# Design review: a minibinder for a bacterial flavin reductase-like domain

The residue to know first at this site is an arginine in one of the target's loops, which the starting binder meets with an aspartate. The target is a flavin reductase like domain-containing protein from bacteria, and the binder is an 85-residue helical minibinder.

Target sequence: MSFQEIDLLKEDMNPFQKIGEEWFLITAGDEDGYNMMTASWGFLGVIWGKNTAISVVRPQRYTKQFVDKEEYFTMSFFGTERRDALAFCGSKSGRDYDKAKETGLTPMFLDETVSFEEAELVLVCKKVYVDEIKKQNFLDMMIPDTSYPNQDYHTVYVGEIVKAYRKG

Starting binder sequence: SKLAEKLKELLSPEEFEEMKKDFFNFLQNTLDFPKTYLKKEEVLKMSPEELAKLMEGFDPIDVKIFLKSFEKKQGKSYEELIKEF

That arginine is the target's Arg58, and the binder's Asp32 forms a salt bridge with it. Around it lie the target's Trp23 and Trp41, the acidic Glu21, and a stretch from Gly90 to Asp96 that mixes small and charged residues. The binder reaches these mainly through the end of helix 2, the loop after it (residues 32 to 37), and the region from helix 4 into helix 5 (residues 56 to 69).

Structures and rankings here are all computed, so real binding experiments could turn out differently. Each step changes the template, the best-ranked design so far, and a variant replaces it only by ranking higher.

## Step 1: Thr30→Asn, Phe33→Thr, Ile61→Asp

In the starting design, the binder's Thr30 bonds through its backbone to the target's Arg58, and through its side chain to the backbone of Thr146, while resting against Pro149. Phe33 lies on the target's Gly90, and Ile61 on Gln60. All three binder residues change together.

The variant ranks lower, and the template stays. The model does not place it reliably, so there are no new contacts to read. Losing the aromatic surface of Phe33 may contribute, but the three substitutions cannot be separated.

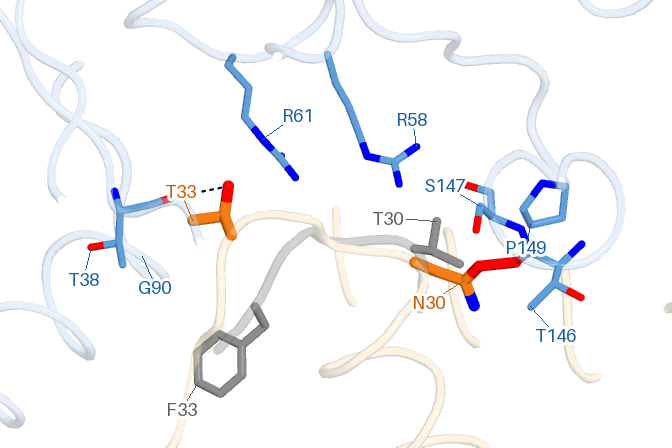
Binder substitutions Thr30→Asn and Phe33→Thr near the target's Arg58, Gly90, Thr146 and Pro149, with old side chains gray, new ones orange and target residues blue. Here and below, any dashes link polar atoms that lie close in one sampled model; the text counts only contacts that most of the models share.

## Step 2: Thr36→Asn

Binder residue 36 sits in the loop after helix 2, where Thr36 hydrogen-bonds to the target's Arg83. This substitution is made alone.

By the model, the variant is more likely to bind, and it becomes the template. Asn36 turns to other partners: it hydrogen-bonds to the target's Glu21, at both side chain and backbone, and to Trp23, which it also rests against. The likely reason is that an amide can serve several hydrogen bonds at once.

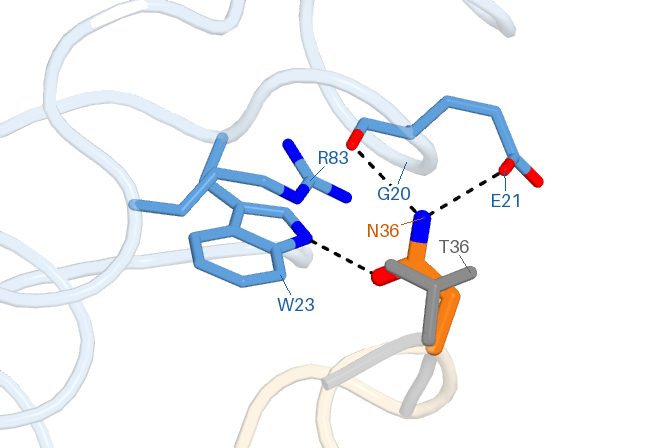
Binder substitution Thr36→Asn beside the target's Glu21, Trp23 and Arg83.

## Step 3: Thr30→Ser, Phe58→Lys, Ile65→Gln

Thr30 has the same contacts as in step 1. The binder's Phe58 lies against the target's Ser91, and Ile65, in helix 5, against Asn150.

This combination ranks lower, so the template is unchanged. Ser30 keeps every contact of Thr30, Lys58 adds a hydrogen bond to Ser91, and Gln65 bonds to the target's Gln60 instead. Elsewhere, the binder's Asp32 loses a salt bridge with Arg61, and Phe33 comes away from Ala87 and Gly90. Those losses may outweigh the new polar contacts, though no single substitution can be blamed.

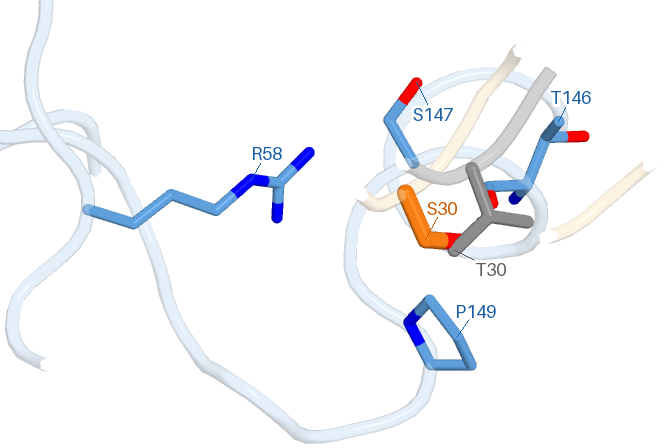
Binder substitution Thr30→Ser near the target's Arg58, Thr146, Ser147 and Pro149.

## Step 4: Thr30→Val, Ser69→Asn

Thr30 is changed again, now together with Ser69 in helix 5, which has no steady contact with the target.

The pair ranks higher and is carried forward. Val30 keeps its backbone hydrogen bond to Arg58 and its place against Pro149, but gives up the side-chain bond to Thr146. Asn69 gains a hydrogen bond to the target's Asn150. A nonpolar side chain plausibly suits the proline, and the new amide may help as well; the step does not show which matters more.

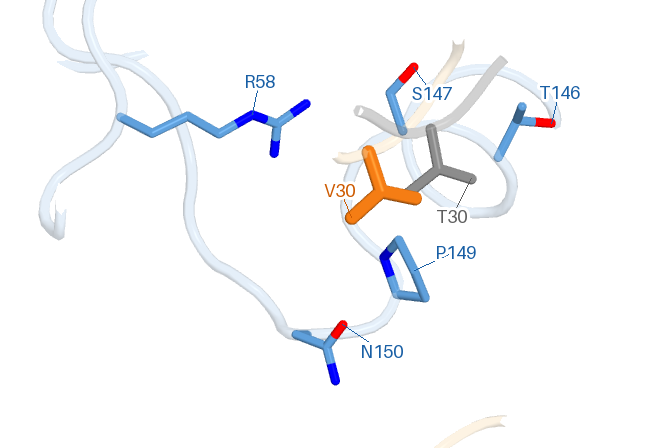
Binder substitution Thr30→Val near the target's Arg58, Thr146, Pro149 and Asn150.

## Step 5: Asn36→Ser, Asp59→Trp

The binder's Asn36 hydrogen-bonds to the target's Glu21. Asp59 pairs backbone to backbone with Ser91, and its negative charge lies close to that of the target's Asp96.

Far less likely to bind, by the model, this variant is dropped. It has no dependable predicted placement, so contacts cannot explain the fall. Serine has a shorter side chain than asparagine and tryptophan is much bulkier than aspartate, so either change could hurt.

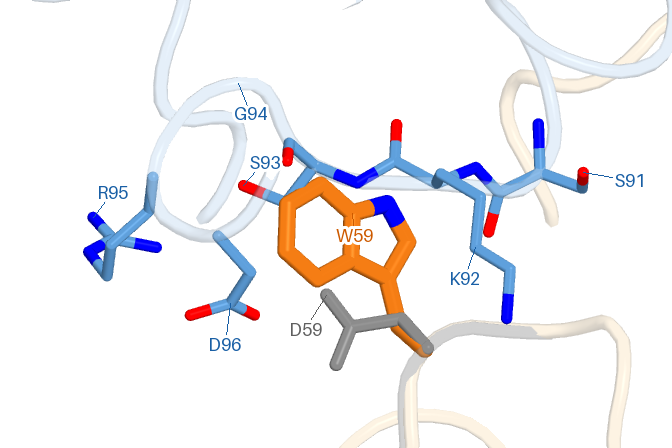
Binder substitution Asp59→Trp, laid onto the earlier design's pose, near the target's Ser91, Ser93, Arg95 and Asp96.

## Step 6: Glu56→Thr

Glu56, in the binder's helix 4, hydrogen-bonds to the target's Lys92 through its backbone. It is the only residue changed.

The variant ranks lower, and the template stands. Thr56 makes the same backbone bond, so the contacts do not account for the drop.

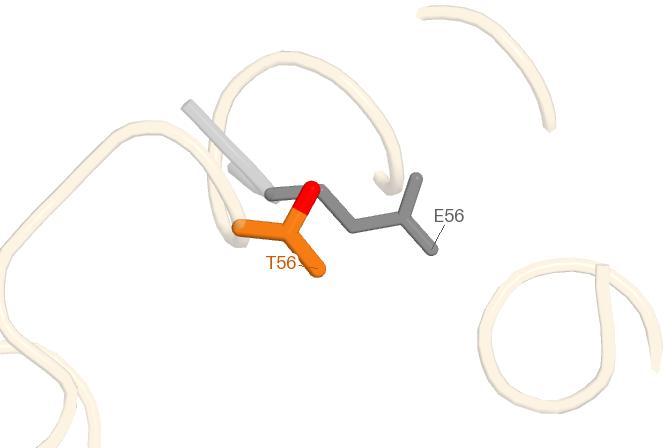
Binder substitution Glu56→Thr in helix 4, with no target residue close enough to be drawn.

## Step 7: Lys35→Arg, Gly57→Glu

The binder's Lys35 only grazes the target's Glu21. Gly57, in helix 4, makes backbone hydrogen bonds to Ser91 and Lys92.

Together these substitutions rank higher, giving a new template. Arg35 now forms a salt bridge with Glu21, a natural match of opposite charges, while Glu57 keeps both backbone bonds. The salt bridge is the clearest change, but the pair does not isolate its effect.

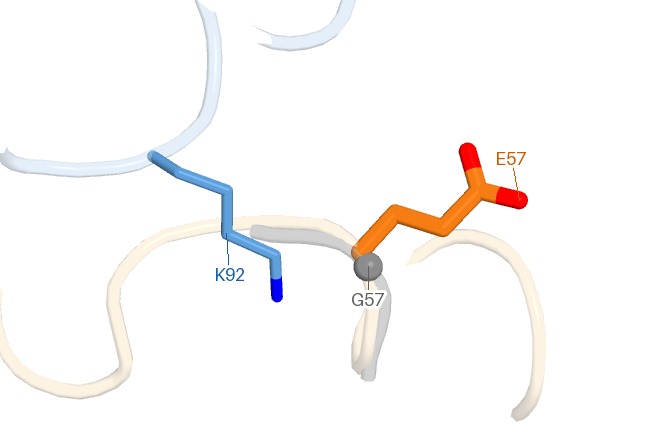
Binder substitution Gly57→Glu beside the target's Lys92.

## Step 8: Phe33→Tyr, Glu57→Met, Ile61→Val

The binder's Phe33 lies against the target's Ala87, Gly90 and Ser91. Glu57 has the backbone bonds just described, and Ile61 lightly meets Arg95.

The outcome is a far lower rank, and the template is kept. Tyr33 has only light contact with its neighbors, Met57 loses the bond to Ser91, and Val61 touches nothing steadily. The added hydroxyl may sit poorly on this surface, but the result belongs to all three substitutions.

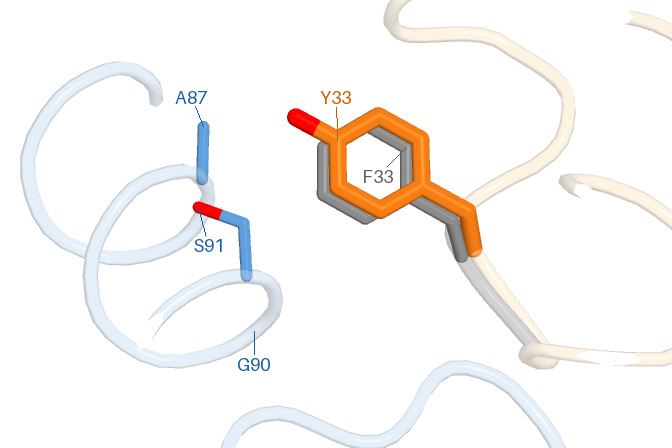
Binder substitution Phe33→Tyr over the target's Ala87, Gly90 and Ser91.

## Step 9: Arg35→Leu, Tyr37→Glu

Arg35 holds its salt bridge with the target's Glu21. The binder's Tyr37 lies against Trp23, Arg83 and Ala87, and hydrogen-bonds to Asp84.

Ranked far lower, the pair is not kept. Leu35 has no steady contact, and Glu37 merely brushes Arg83. The binder's Asn36 also loses its hydrogen bond to Trp23. Leucine cannot form a salt bridge and glutamate has no aromatic ring, so both changes probably cost something.

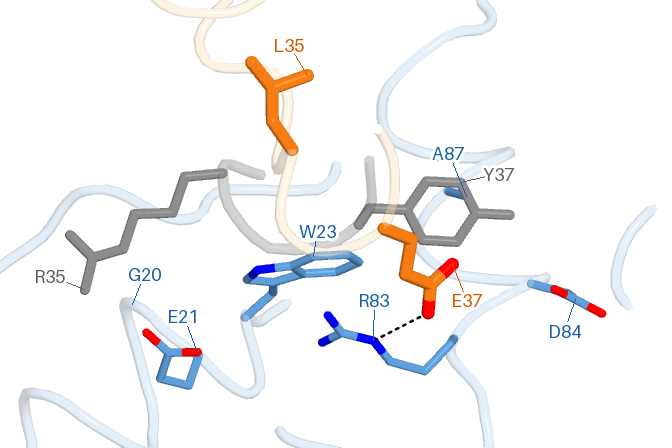
Binder substitutions Arg35→Leu and Tyr37→Glu near the target's Glu21, Trp23, Arg83 and Asp84.

## Step 10: Phe58→Tyr

Phe58 again rests on the target's Ser91, and this time it changes alone, by a single hydroxyl.

The model makes the variant far less likely to bind, and the template remains. Tyr58 still rests on Ser91 but gains no hydrogen bond, while the binder's Asn29 loses its backbone bond to Arg58. An unpaired hydroxyl is a plausible cost, though the contacts hardly explain so large a drop.

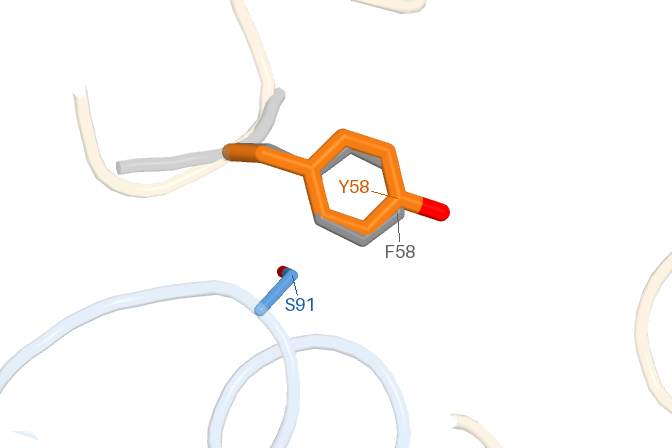
Binder substitution Phe58→Tyr at the target's Ser91.

## Step 11: Leu31→Asp

Leu31, near the end of the binder's helix 2, has slight contact with the target's Arg61. Nothing else is altered.

This variant ranks far lower and goes no further. It too lacks a reliable placement. An acid might seem suited to Arg61, but the target's nonpolar Met37, Val56 and Val57 are also nearby, and a charge probably sits badly among them.

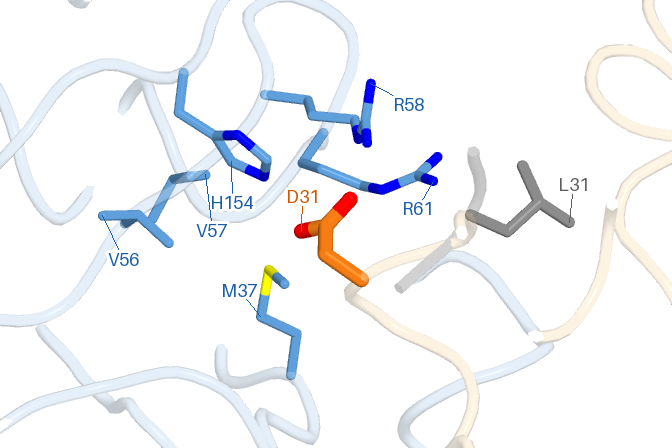
Binder substitution Leu31→Asp, laid onto the earlier design's pose, near the target's Met37, Val56, Arg58 and Arg61.

## Step 12: Asp59→His

Asp59 still pairs with the target's Ser91 through the backbone, with Asp96 close by. Here it is tested alone.

The rank falls far below the template's, which stays in place. Yet His59 keeps the backbone pairing, rests against Ser93 and hydrogen-bonds to Asp96. The contacts therefore do not explain the result; losing a negative charge near the target's Arg95 is one possibility.

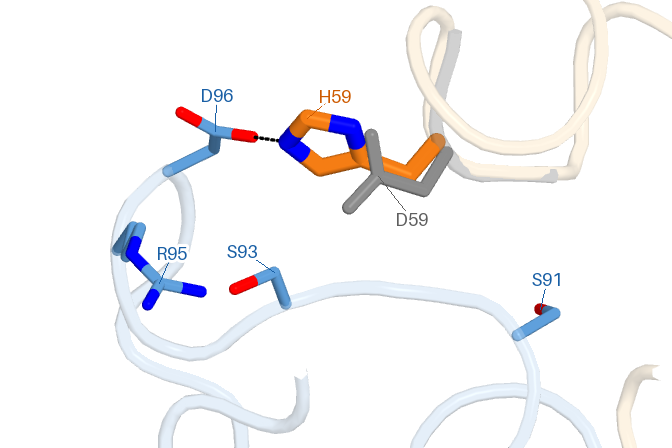
Binder substitution Asp59→His near the target's Ser91, Ser93, Arg95 and Asp96.

## Step 13: Tyr37→Val

Tyr37 has the contacts listed in step 9, and it is now the only residue changed.

Far less likely to bind, by the model, the variant leaves the template as it was. Val37 still meets the target's Trp23 but loses Arg83, Ala87 and the hydrogen bond to Asp84. A small aliphatic side chain probably cannot replace a ring that also carries a hydroxyl.

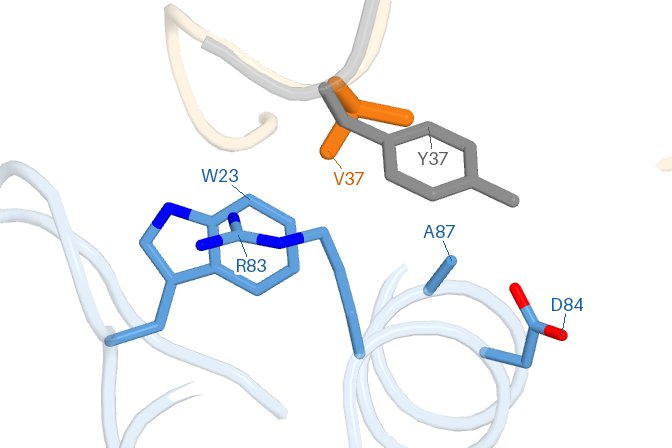
Binder substitution Tyr37→Val near the target's Trp23, Arg83, Asp84 and Ala87.

## Step 14: Glu18→Gln, Gln28→Leu, Ile61→Glu

These binder residues lie at the edge of the interface. Glu18 has no steady contact, Gln28 grazes the target's Trp41, and Ile61 grazes Arg95.

The set ranks higher and becomes the template. Little changes at the interface: Leu28 still grazes Trp41, Gln18 and Glu61 have no steady contact, and Tyr37 no longer rests on Arg83. The contacts offer no explanation, and credit cannot be divided.

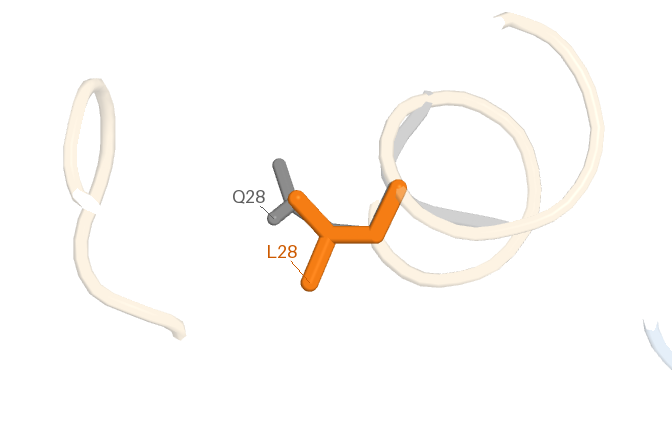
Binder substitution Gln28→Leu in helix 2, with no target residue close enough to be drawn.

## Step 15: Asp32→Glu, Glu57→Gln, Asp62→Pro

Asp32 forms its salt bridge with the target's Arg58, hydrogen-bonds to His154 and rests against Trp41. Glu57 makes its two backbone bonds, and Asp62, in helix 5, forms a salt bridge with Arg61.

The model ranks this combination far lower, and it is set aside. Glu32 keeps all of Asp32's contacts, but Gln57 loses the bond to Ser91, and Pro62 has no steady contact. Proline cannot form the salt bridge and tends to disrupt helices, so it is a likely contributor, though not an isolated one.

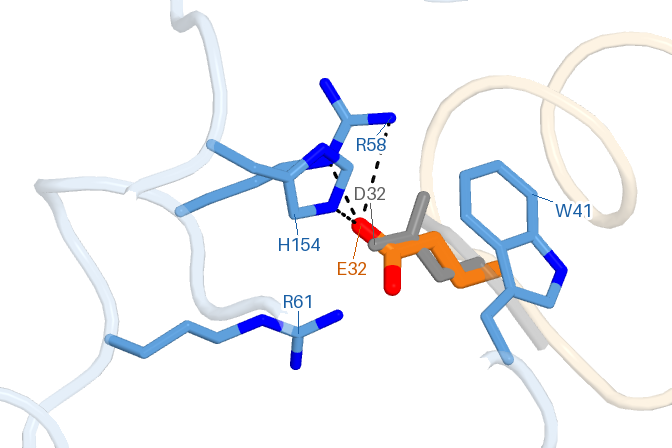
Binder substitution Asp32→Glu near the target's Trp41, Arg58, Arg61 and His154.

## Step 16: Pro34→Asn, Tyr37→Phe

The binder's Pro34 lies against the target's Trp23 and Ser40, and Tyr37 against Trp23 and Ala87.

A far lower rank follows, so the template holds. The model gives no trustworthy placement. Replacing a nonpolar proline with a polar amide beside Trp23 may be costly, but the effect of removing the tyrosine hydroxyl cannot be separated from it.

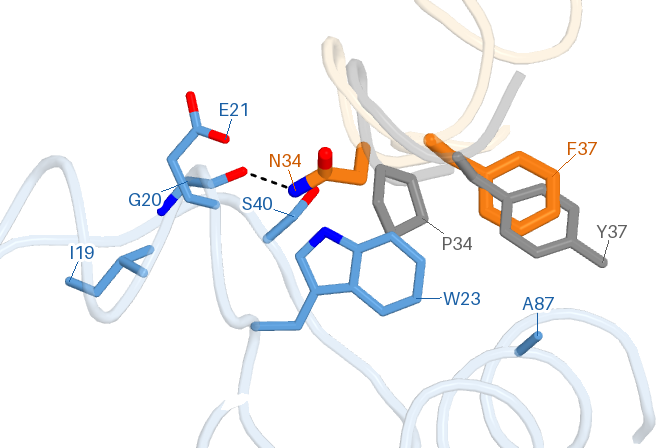
Binder substitutions Pro34→Asn and Tyr37→Phe near the target's Trp23, Ser40 and Ala87.

## Step 17: Arg35→His, Asp62→Gly

Both binder residues hold salt bridges with the target: Arg35 with Glu21, and Asp62 with Arg61.

The variant ranks lower and is not adopted. His35 keeps a hydrogen bond to Glu21, while Gly62 has no steady contact. Weakening two charge pairings at once is the likely reason, with their shares unknown.

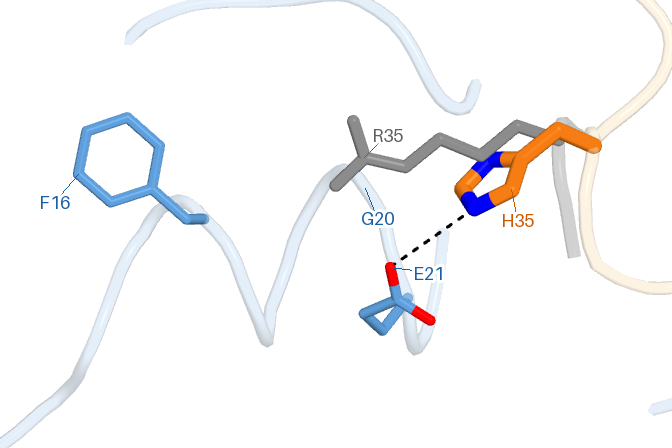
Binder substitution Arg35→His near the target's Phe16, Gly20 and Glu21.

## The resulting design

The best design overall is the template set in step 14. By the model, it is far more likely to bind than the starting design.

Final binder sequence: SKLAEKLKELLSPEEFEQMKKDFFNFLLNVLDFPRNYLKKEEVLKMSPEELAKLMEEFDPEDVKIFLKNFEKKQGKSYEELIKEF

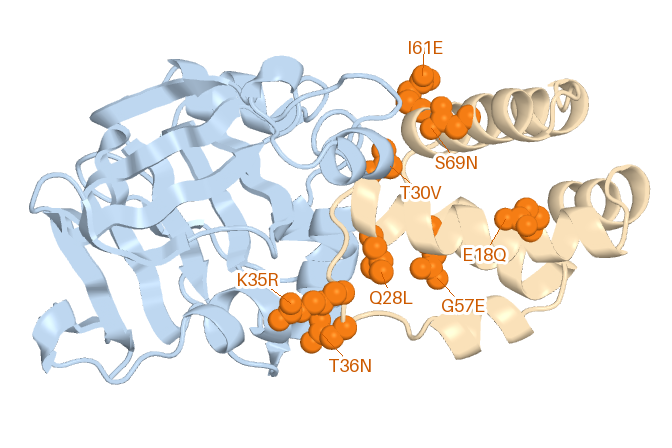
The whole final complex, with the target pale blue, the binder pale orange and the side chains that differ from the start shown as orange spheres.

## What this target wants from a binder

The predictions favor a loop after helix 2 that combines aromatic, polar and charged residues. Binder position 37 favors tyrosine against the target's Trp23 and Ala87: valine alone ranks far lower, and glutamate and phenylalanine fail in combinations. Position 36 favors asparagine, which reaches Glu21 and Trp23. Arginine at 35 suits Glu21, though every test there came with another substitution. Asp32 is well matched to Arg58, and its one replacement, glutamate, was never tested alone.

Around the target's Ser91, the predictions favor phenylalanine at binder position 58, where even tyrosine alone ranks far lower. Phenylalanine at 33 also looks preferable, with less certainty. Keep Asp59 and Glu56, although contacts do not explain why their replacements do worse. Backbone hydrogen bonds to Ser91 and Lys92 recur in the best design and are worth preserving.

Keep position 31 nonpolar, since aspartate there ranks far lower. Valine at 30, asparagine at 69 and aspartate at 62 are reasonable choices supported only by combined substitutions. Above all, avoid trimming the aromatic residues, adding hydroxyls to the phenylalanines, or giving up charges that face an opposite charge on the target.